This site asks a binder to satisfy two kinds of chemistry at once. Acidic side chains on a helix stand beside small, greasy alanines, while nearby loops and strands offer hydrophobic side chains and exposed backbone. Nonpolar surface has to be covered without stranding charges that would rather keep water or find a partner. The target is an iron-sulfur cluster biosynthesis family protein from Bacillaceae, possibly one domain of it, and the binder is a nanobody. Everything below, structures and outcomes alike, was computed by a structure prediction model; nobody measured binding.

Target sequence: MYIEWTERAAEKIANKVQGKEGYLQLKYDTDGCGCVVSGVTALWLVNEPEEGTEKAETNGIPLYVEKSKMIFLDEVMKIDFVPEVNSFQLKSPNQILNPRMSYFNKI

Starting nanobody sequence: EVQLVESGGGLVQTGGSLRLSCTASGSISNFLLMGWYRQVPGTQYELVAGIWNTGNIRYEDSVKGRFTISRDNAKNTLYLQMNSLKPEDTGMYYCAGLPIGSISLSWGQGTQVTVSS

This is the structural model for those sequences.
């Protein structure tokens, strides 16, 4: 699994994390939708990566992903930031997995 | 840890120019992005200009056409050429960079820029 941060997304996440210690995790949250295949991705800043996560390959910024949720994701993904809606975006060559992906500070 | 040291700040009259330098203790090619941030009294830090490891450059709208960011990888130095300075450009200017493999910016100590009327 490879996840590329666009330049705008990298700038934005570095600003949001500024002054904090921790790890970034791509969370696949199913609690809000009521079905497993319709989960919503989010970026979490956490004190420790959750059990059952592993570090994805990226172009520079470390990111942890839940191993059990990789089946709902693509093998190559890109994290972008869309200033017009002040939100991150998760996409792949074939689809937009989350057009308005939130960041949460869970520290 | 790579240390960043700024220089080149000072007092200048409106319309004047300054050139800021930021020297790294290690290779600046190890940064995903480097940039200049400024803190105006009573405000948070703002990105003034940034340069990416790809060579792409971004400027804050208020400095476009007046400021130029550049780097010299052989000297491990980042520059900010500031022309047509205005009193609102007054502030503490920081060099910062995001090392590859990190989620946190590395910061310099800052250099003061004061633009008089």

Residues are numbered sequentially along each chain, not by an antibody scheme. In the starting model, binder L32 (CDR1) lay against target I61, and binder L33 and L47 against E11. In CDR2, W52 covered E7 and A10, N56 hydrogen-bonded to E7, and R58 formed a salt bridge with E11. In CDR3, L98 touched A14 and I61, G101 paired backbone to backbone with G60, I103 sat among V17, G22, Y23, L24 and P62, S104 hydrogen-bonded to the backbone of K20, and L105 met A14. Framework W107 rested on Q18. This design was the first reference.

The first variant combined L to I at position 32 in CDR1 with S to H at position 104 in CDR3. It ranked lower, and the reference stood. I32 touched G60 instead of I61, while H104 kept the hydrogen bond to K20's backbone and added contact with K20 and E21. The lost I61 contact may have mattered, but the pair was not separated.

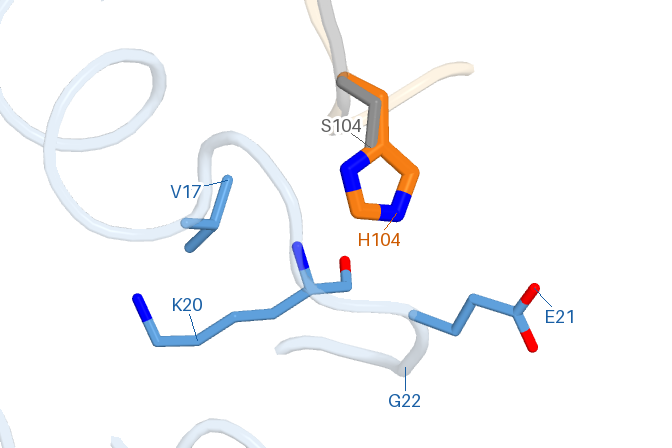
S to H at position 104, with the old side chain in gray, the new one in orange and target residues V17, K20, E21 and G22 in blue. These views use one predicted model apiece and draw its polar contacts as dashes; the description keeps to bonds found in a majority of the models.

Next came I to F at position 103, in the part of CDR3 facing V17, G22, Y23, L24 and P62. The swap was strongly disfavored by the calculation and was dropped. The model could not place F103 reliably, so its contacts cannot be read. One inference is that the larger aromatic ring did not fit where isoleucine had.

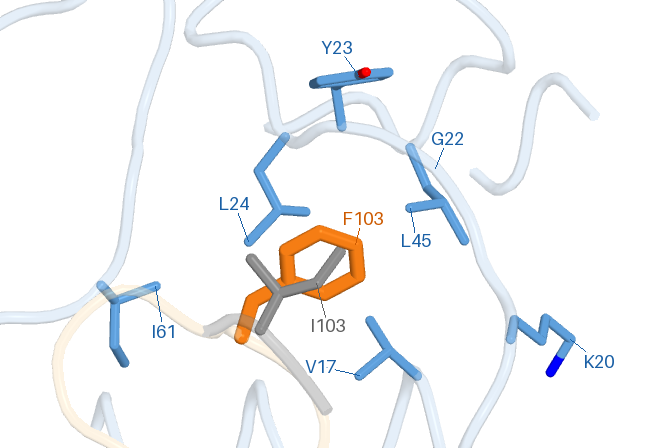
I to F at position 103, near target residues V17, K20, G22, Y23, L24, L45 and I61.

The following variant carried L to R at position 105, late in CDR3. Predicted binding was improved by a large margin, and this became the reference. L105 had only touched A14; R105 kept that contact, formed a salt bridge with E11 and hydrogen-bonded to N15. Binder Y37 and W107 gained hydrogen bonds to E11 and Q18, while R58 gave up its salt bridge with E11 and L98 its contact with A14. Positive charge facing an acid is the likely reason.

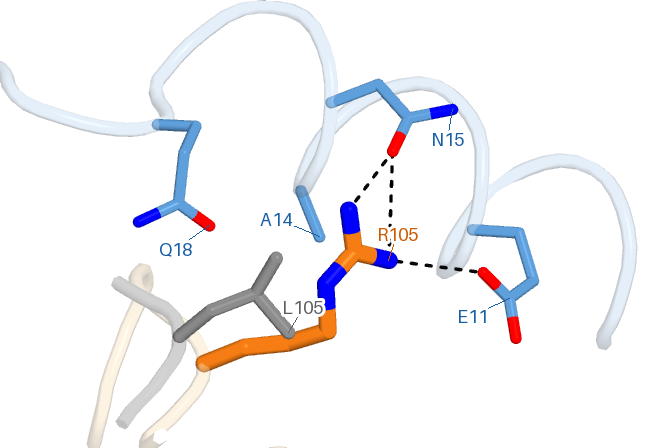
L to R at position 105, near target residues E11, A14, N15 and Q18.

W to F at position 52, in CDR2, was then placed on that reference. It ranked higher and was carried forward. W52 had lain on T6, E7 and A10; F52 was modelled against E7 alone. The contacts shrank, so they do not explain the gain, though a smaller ring may simply have been easier to accommodate.

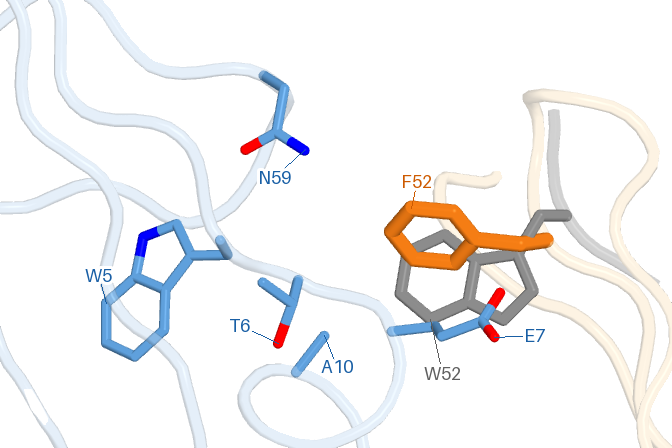
W to F at position 52, near target residues W5, T6, E7, A10 and N59.

Another variant joined N to Y at position 56 in CDR2 with S to H at position 104 in CDR3. The modelled interaction got stronger, and the pair entered the reference together. Y56 exchanged N56's hydrogen bond to E7 for packing against it. S104 had made only slight contact with V17 and K20 in this reference, whereas H104 hydrogen-bonded to the backbone of both and packed against V17. Elsewhere, L33 touched E11, F52 regained T6, and R58 formed a salt bridge with E7. The larger, polar histidine plausibly helped, but the credit is shared with Y56.

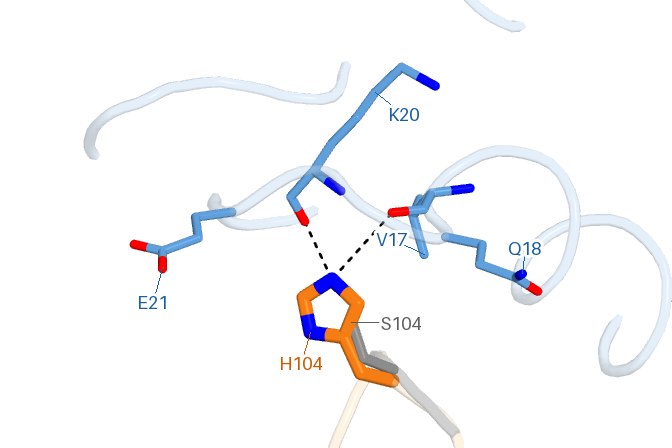
S to H at position 104, near target residues V17, Q18, K20 and E21.

R to Y at position 58, in CDR2, came next. Predicted binding was reduced, and the reference was kept. R58 had packed on E7 and R8 and bridged E7's charge, despite sitting close to the like charge of R8. Y58 held no steady contact with the target. L33 also lost E11, and F52 lost T6. Tyrosine has no positive charge to pair with E7, which probably accounts for some of the drop.

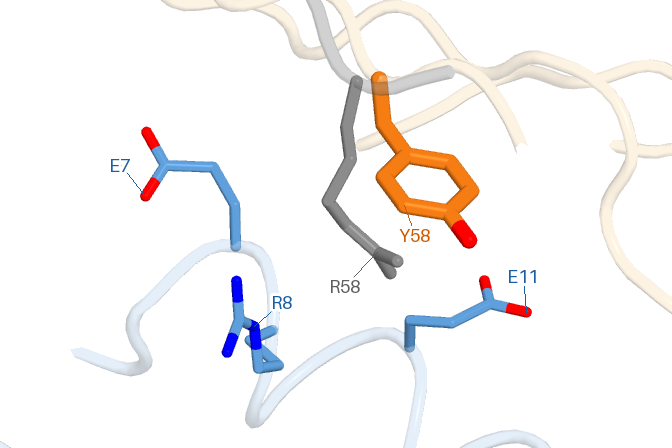
R to Y at position 58, near target residues E7, R8 and E11.

Two loops changed in the next variant: L to F at position 32 in CDR1 and R to N at position 58 in CDR2. The combination was predicted to be very damaging, and neither swap was kept. F32 reached more of the target than L32 had, adding A10 and G60 to N59 and I61. N58, however, lost the salt bridge with E7 and made no steady contact, while L33 lost A10 and F52 lost T6. Loss of charge at 58 is a plausible contributor, but this variant alone cannot apportion the harm.

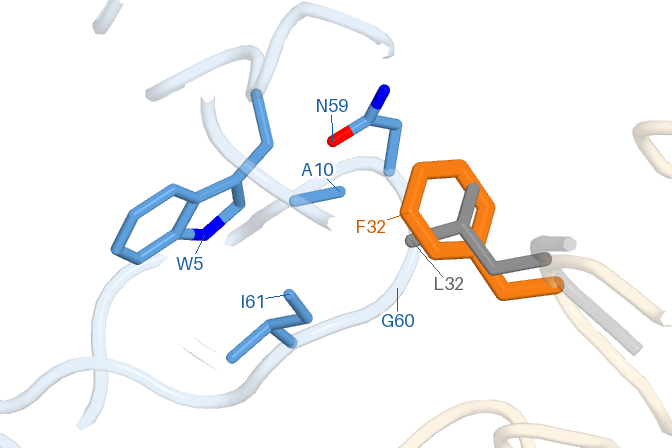
L to F at position 32, near target residues W5, A10, N59, G60 and I61.

L to T at position 32 was then paired with G to F at position 101, in CDR3. This variant ranked far lower, so the reference was unchanged. L32 had rested on N59 and I61, and G101 had paired its backbone with that of G60. Neither replacement could be placed with confidence. Threonine is less greasy and phenylalanine much bulkier than what they replaced; either could have hurt, and the model does not say which did.

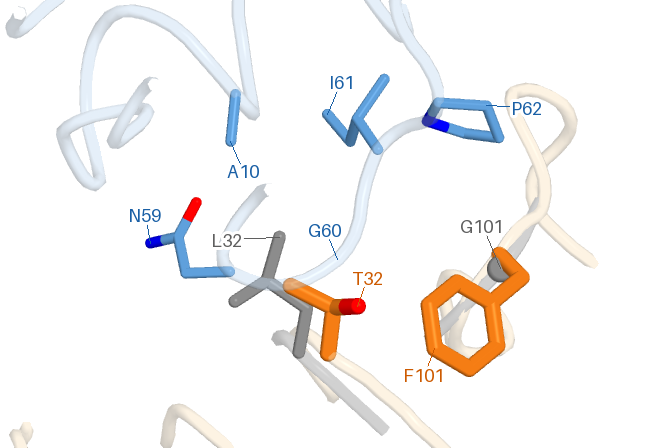
L to T at position 32 and G to F at position 101, near target residues A10, N59, G60, I61 and P62.

The next variant changed position 101 alone, from G to T. Again the calculation disfavored the swap heavily, and glycine remained. G101 had met G60 backbone to backbone; T101 had no reliable modelled position. Since threonine is far smaller than phenylalanine, the inference is that there was little room here for any side chain.

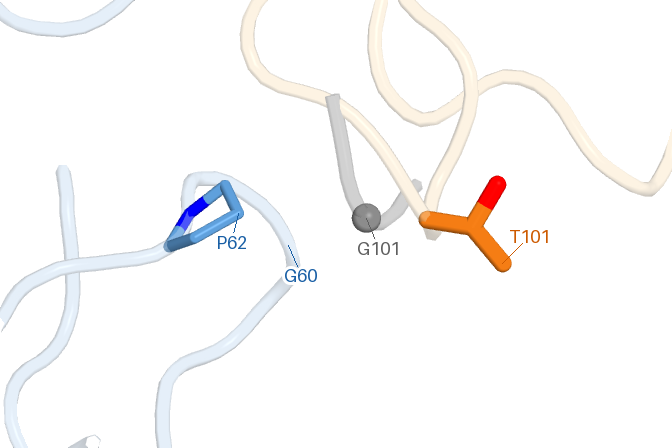
G to T at position 101, laid onto the earlier design's pose, near target residues G60 and P62.

In CDR2, Y to G at position 56 was combined with R to F at position 58. The modelled interaction became much weaker, and the reference carried on. G56 scarcely reached E7, against which Y56 had packed. F58 still lay on E7 but could not form R58's salt bridge. The whole modelled arrangement also moved, and L33 lost A10. Missing bulk at 56 and missing charge at 58 may both have contributed.

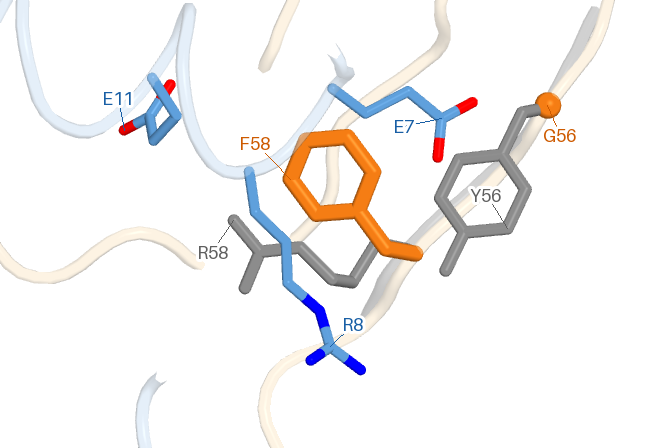
Y to G at position 56 and R to F at position 58, near target residues E7, R8 and E11.

L to F at position 32 then appeared with F to W at position 52. Predicted binding fell sharply, and both swaps were set aside. F32 again spread over A10, N59, G60 and I61. W52 hydrogen-bonded to the backbone of E7 and kept its packing there, but lost T6. R58 gained a salt bridge with E11, while L33 lost A10 and Y37 lost its contacts with E11. New contacts did not compensate, and the share belonging to W52 is unknown.

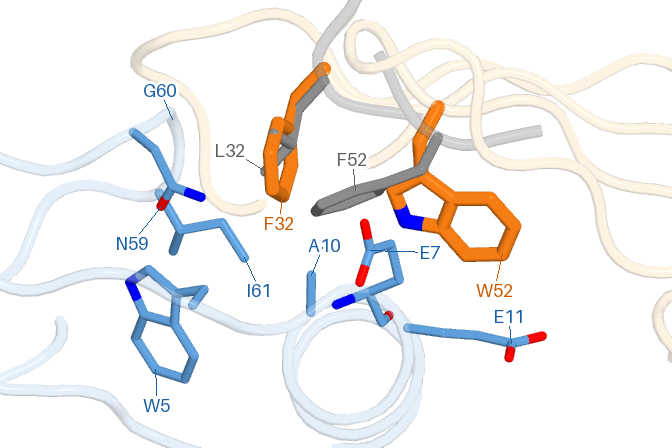
L to F at position 32 and F to W at position 52, near target residues W5, E7, A10, E11, N59, G60 and I61.

F to N at position 52 followed, on its own. It was tolerated, with predicted binding essentially unchanged, and F52 stayed in the reference. F52 had packed on T6 and E7, whereas N52 made only slight contact with E7. L33 picked up a contact with E7, which may have offset the loss. This position seems not to depend on an aromatic ring.

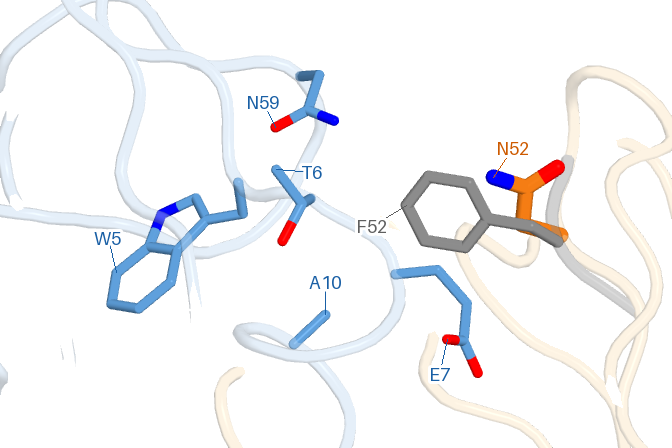
F to N at position 52, near target residues W5, T6, E7, A10 and N59.

Now L to F at position 32 was examined alone. The swap by itself was predicted to be highly damaging, and leucine was retained. F32 added A10 and G60 to the contacts with N59 and I61, but L33 lost A10 and E11, and F52 lost T6. The likely reading is that the bulkier ring crowded out its neighbors.

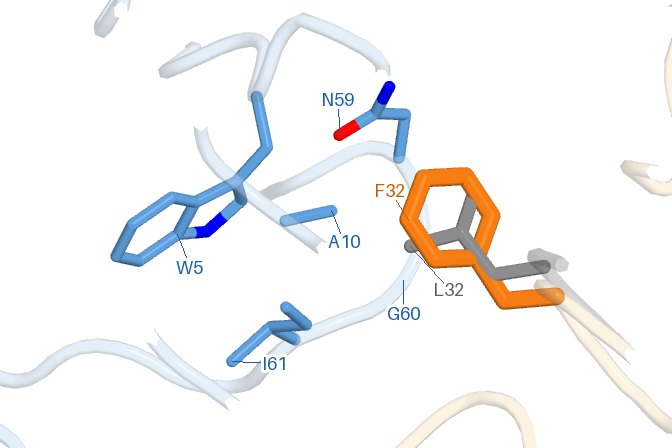
L to F at position 32, near target residues W5, A10, N59, G60 and I61.

CDR3 took two changes next: S to L at position 102 and R to H at position 105. The variant ranked far below the reference and was not adopted. L102 touched G60, I61 and P62 as lightly as S102 had. H105 kept A14 but lost the salt bridge and backbone hydrogen bond to E11 and the hydrogen bond to N15. R58 bridged E11 instead, while L33 lost both A10 and E11. The shorter, less reliably charged histidine is the likelier culprit, though the pair leaves some doubt.

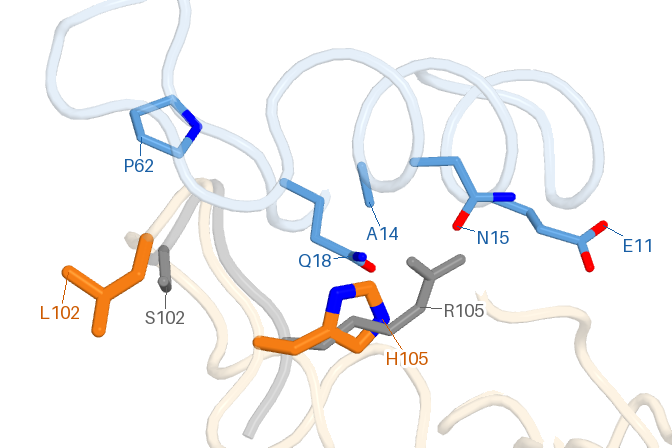
S to L at position 102 and R to H at position 105, near target residues E11, A14, N15, Q18 and P62.

S to D at position 102 was modelled by itself. Predicted binding was about the same, so the reference kept its serine. Both side chains only grazed G60, I61 and P62, which fits a position where little is at stake.

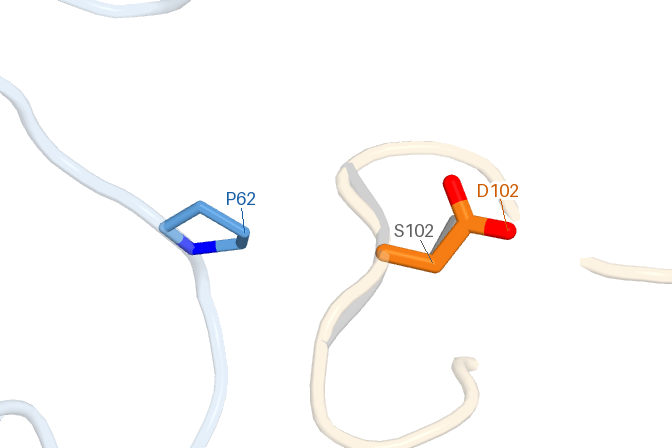
S to D at position 102, near target residue P62.

R to N at position 105 then changed that CDR3 position alone. The calculation strongly disfavored it, and arginine stayed. N105 made only slight contact with A14, losing every interaction with E11 and N15. Y37 also lost E11. R58 formed a salt bridge with E11, yet that did not rescue the prediction. Asparagine is polar but shorter and uncharged, a reasonable explanation for the loss.

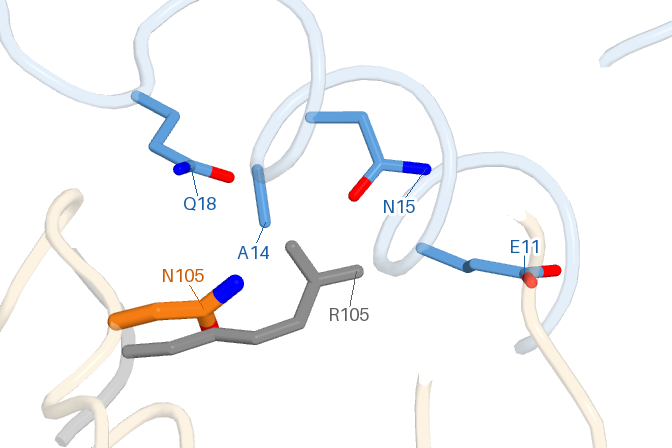
R to N at position 105, near target residues E11, A14, N15 and Q18.

The last variant brought together I to L at position 103 and H to D at position 104. It was predicted to be severely damaging, and the reference stood. L103 moved from V17 and L24 to Y23, L24 and P62. D104 lost H104's hydrogen bonds to the backbone of V17 and K20, leaving slight contact with V17, G19 and K20. The weakened hold on V17 may matter, but the two swaps were not separated.

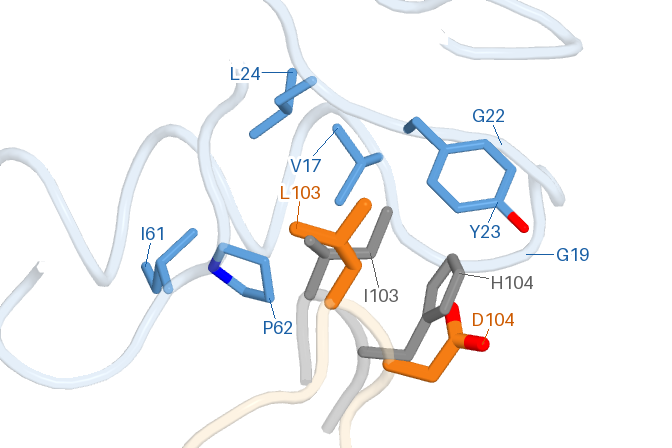
I to L at position 103 and H to D at position 104, near target residues V17, G19, G22, Y23, L24, I61 and P62.

The best design overall was therefore the one carrying F52, Y56, H104 and R105, predicted to be far better than the start.

Final nanobody sequence: EVQLVESGGGLVQTGGSLRLSCTASGSISNFLLMGWYRQVPGTQYELVAGIFNTGYIRYEDSVKGRFTISRDNAKNTLYLQMNSLKPEDTGMYYCAGLPIGSIHRSWGQGTQVTVSS

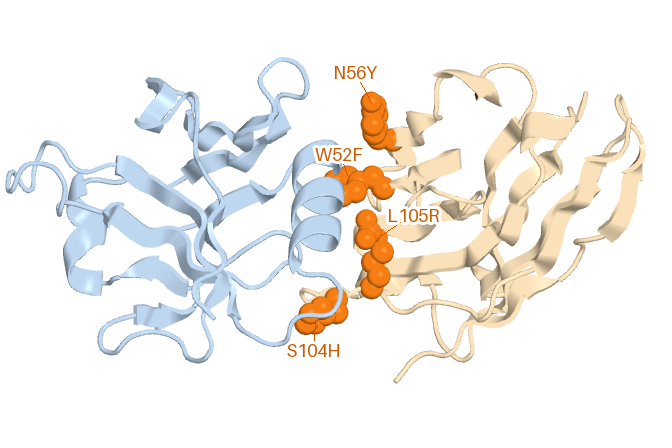
The whole final complex, with the target in pale blue, the binder in pale orange and the side chains that differ from the start as orange spheres.

What this target wants, as far as the predictions go, is positive charge against its acidic helix and carefully sized nonpolar contacts around it. Position 105 carried the clearest signal: arginine, reaching E11 and N15, was favored over leucine and asparagine, and histidine fared badly in a pair. Arginine at 58 was favored over tyrosine, and the paired swaps to asparagine and phenylalanine offered no reason to give up its charge near E7.

Leucine suited position 32, where phenylalanine alone was very damaging despite touching more of the target; isoleucine and threonine were seen only in losing pairs. Glycine belonged at 101, beside G60, and side chains there are best avoided. Isoleucine was favored over phenylalanine at 103, with leucine unresolved. Histidine at 104 and tyrosine at 56 are reasonable choices, but they rose together, and histidine had also appeared in a losing pair. Positions 52 and 102 looked more forgiving: phenylalanine or asparagine served at 52, and serine or aspartate at 102. The predictions favor spending future changes there before disturbing 32, 101 or 105.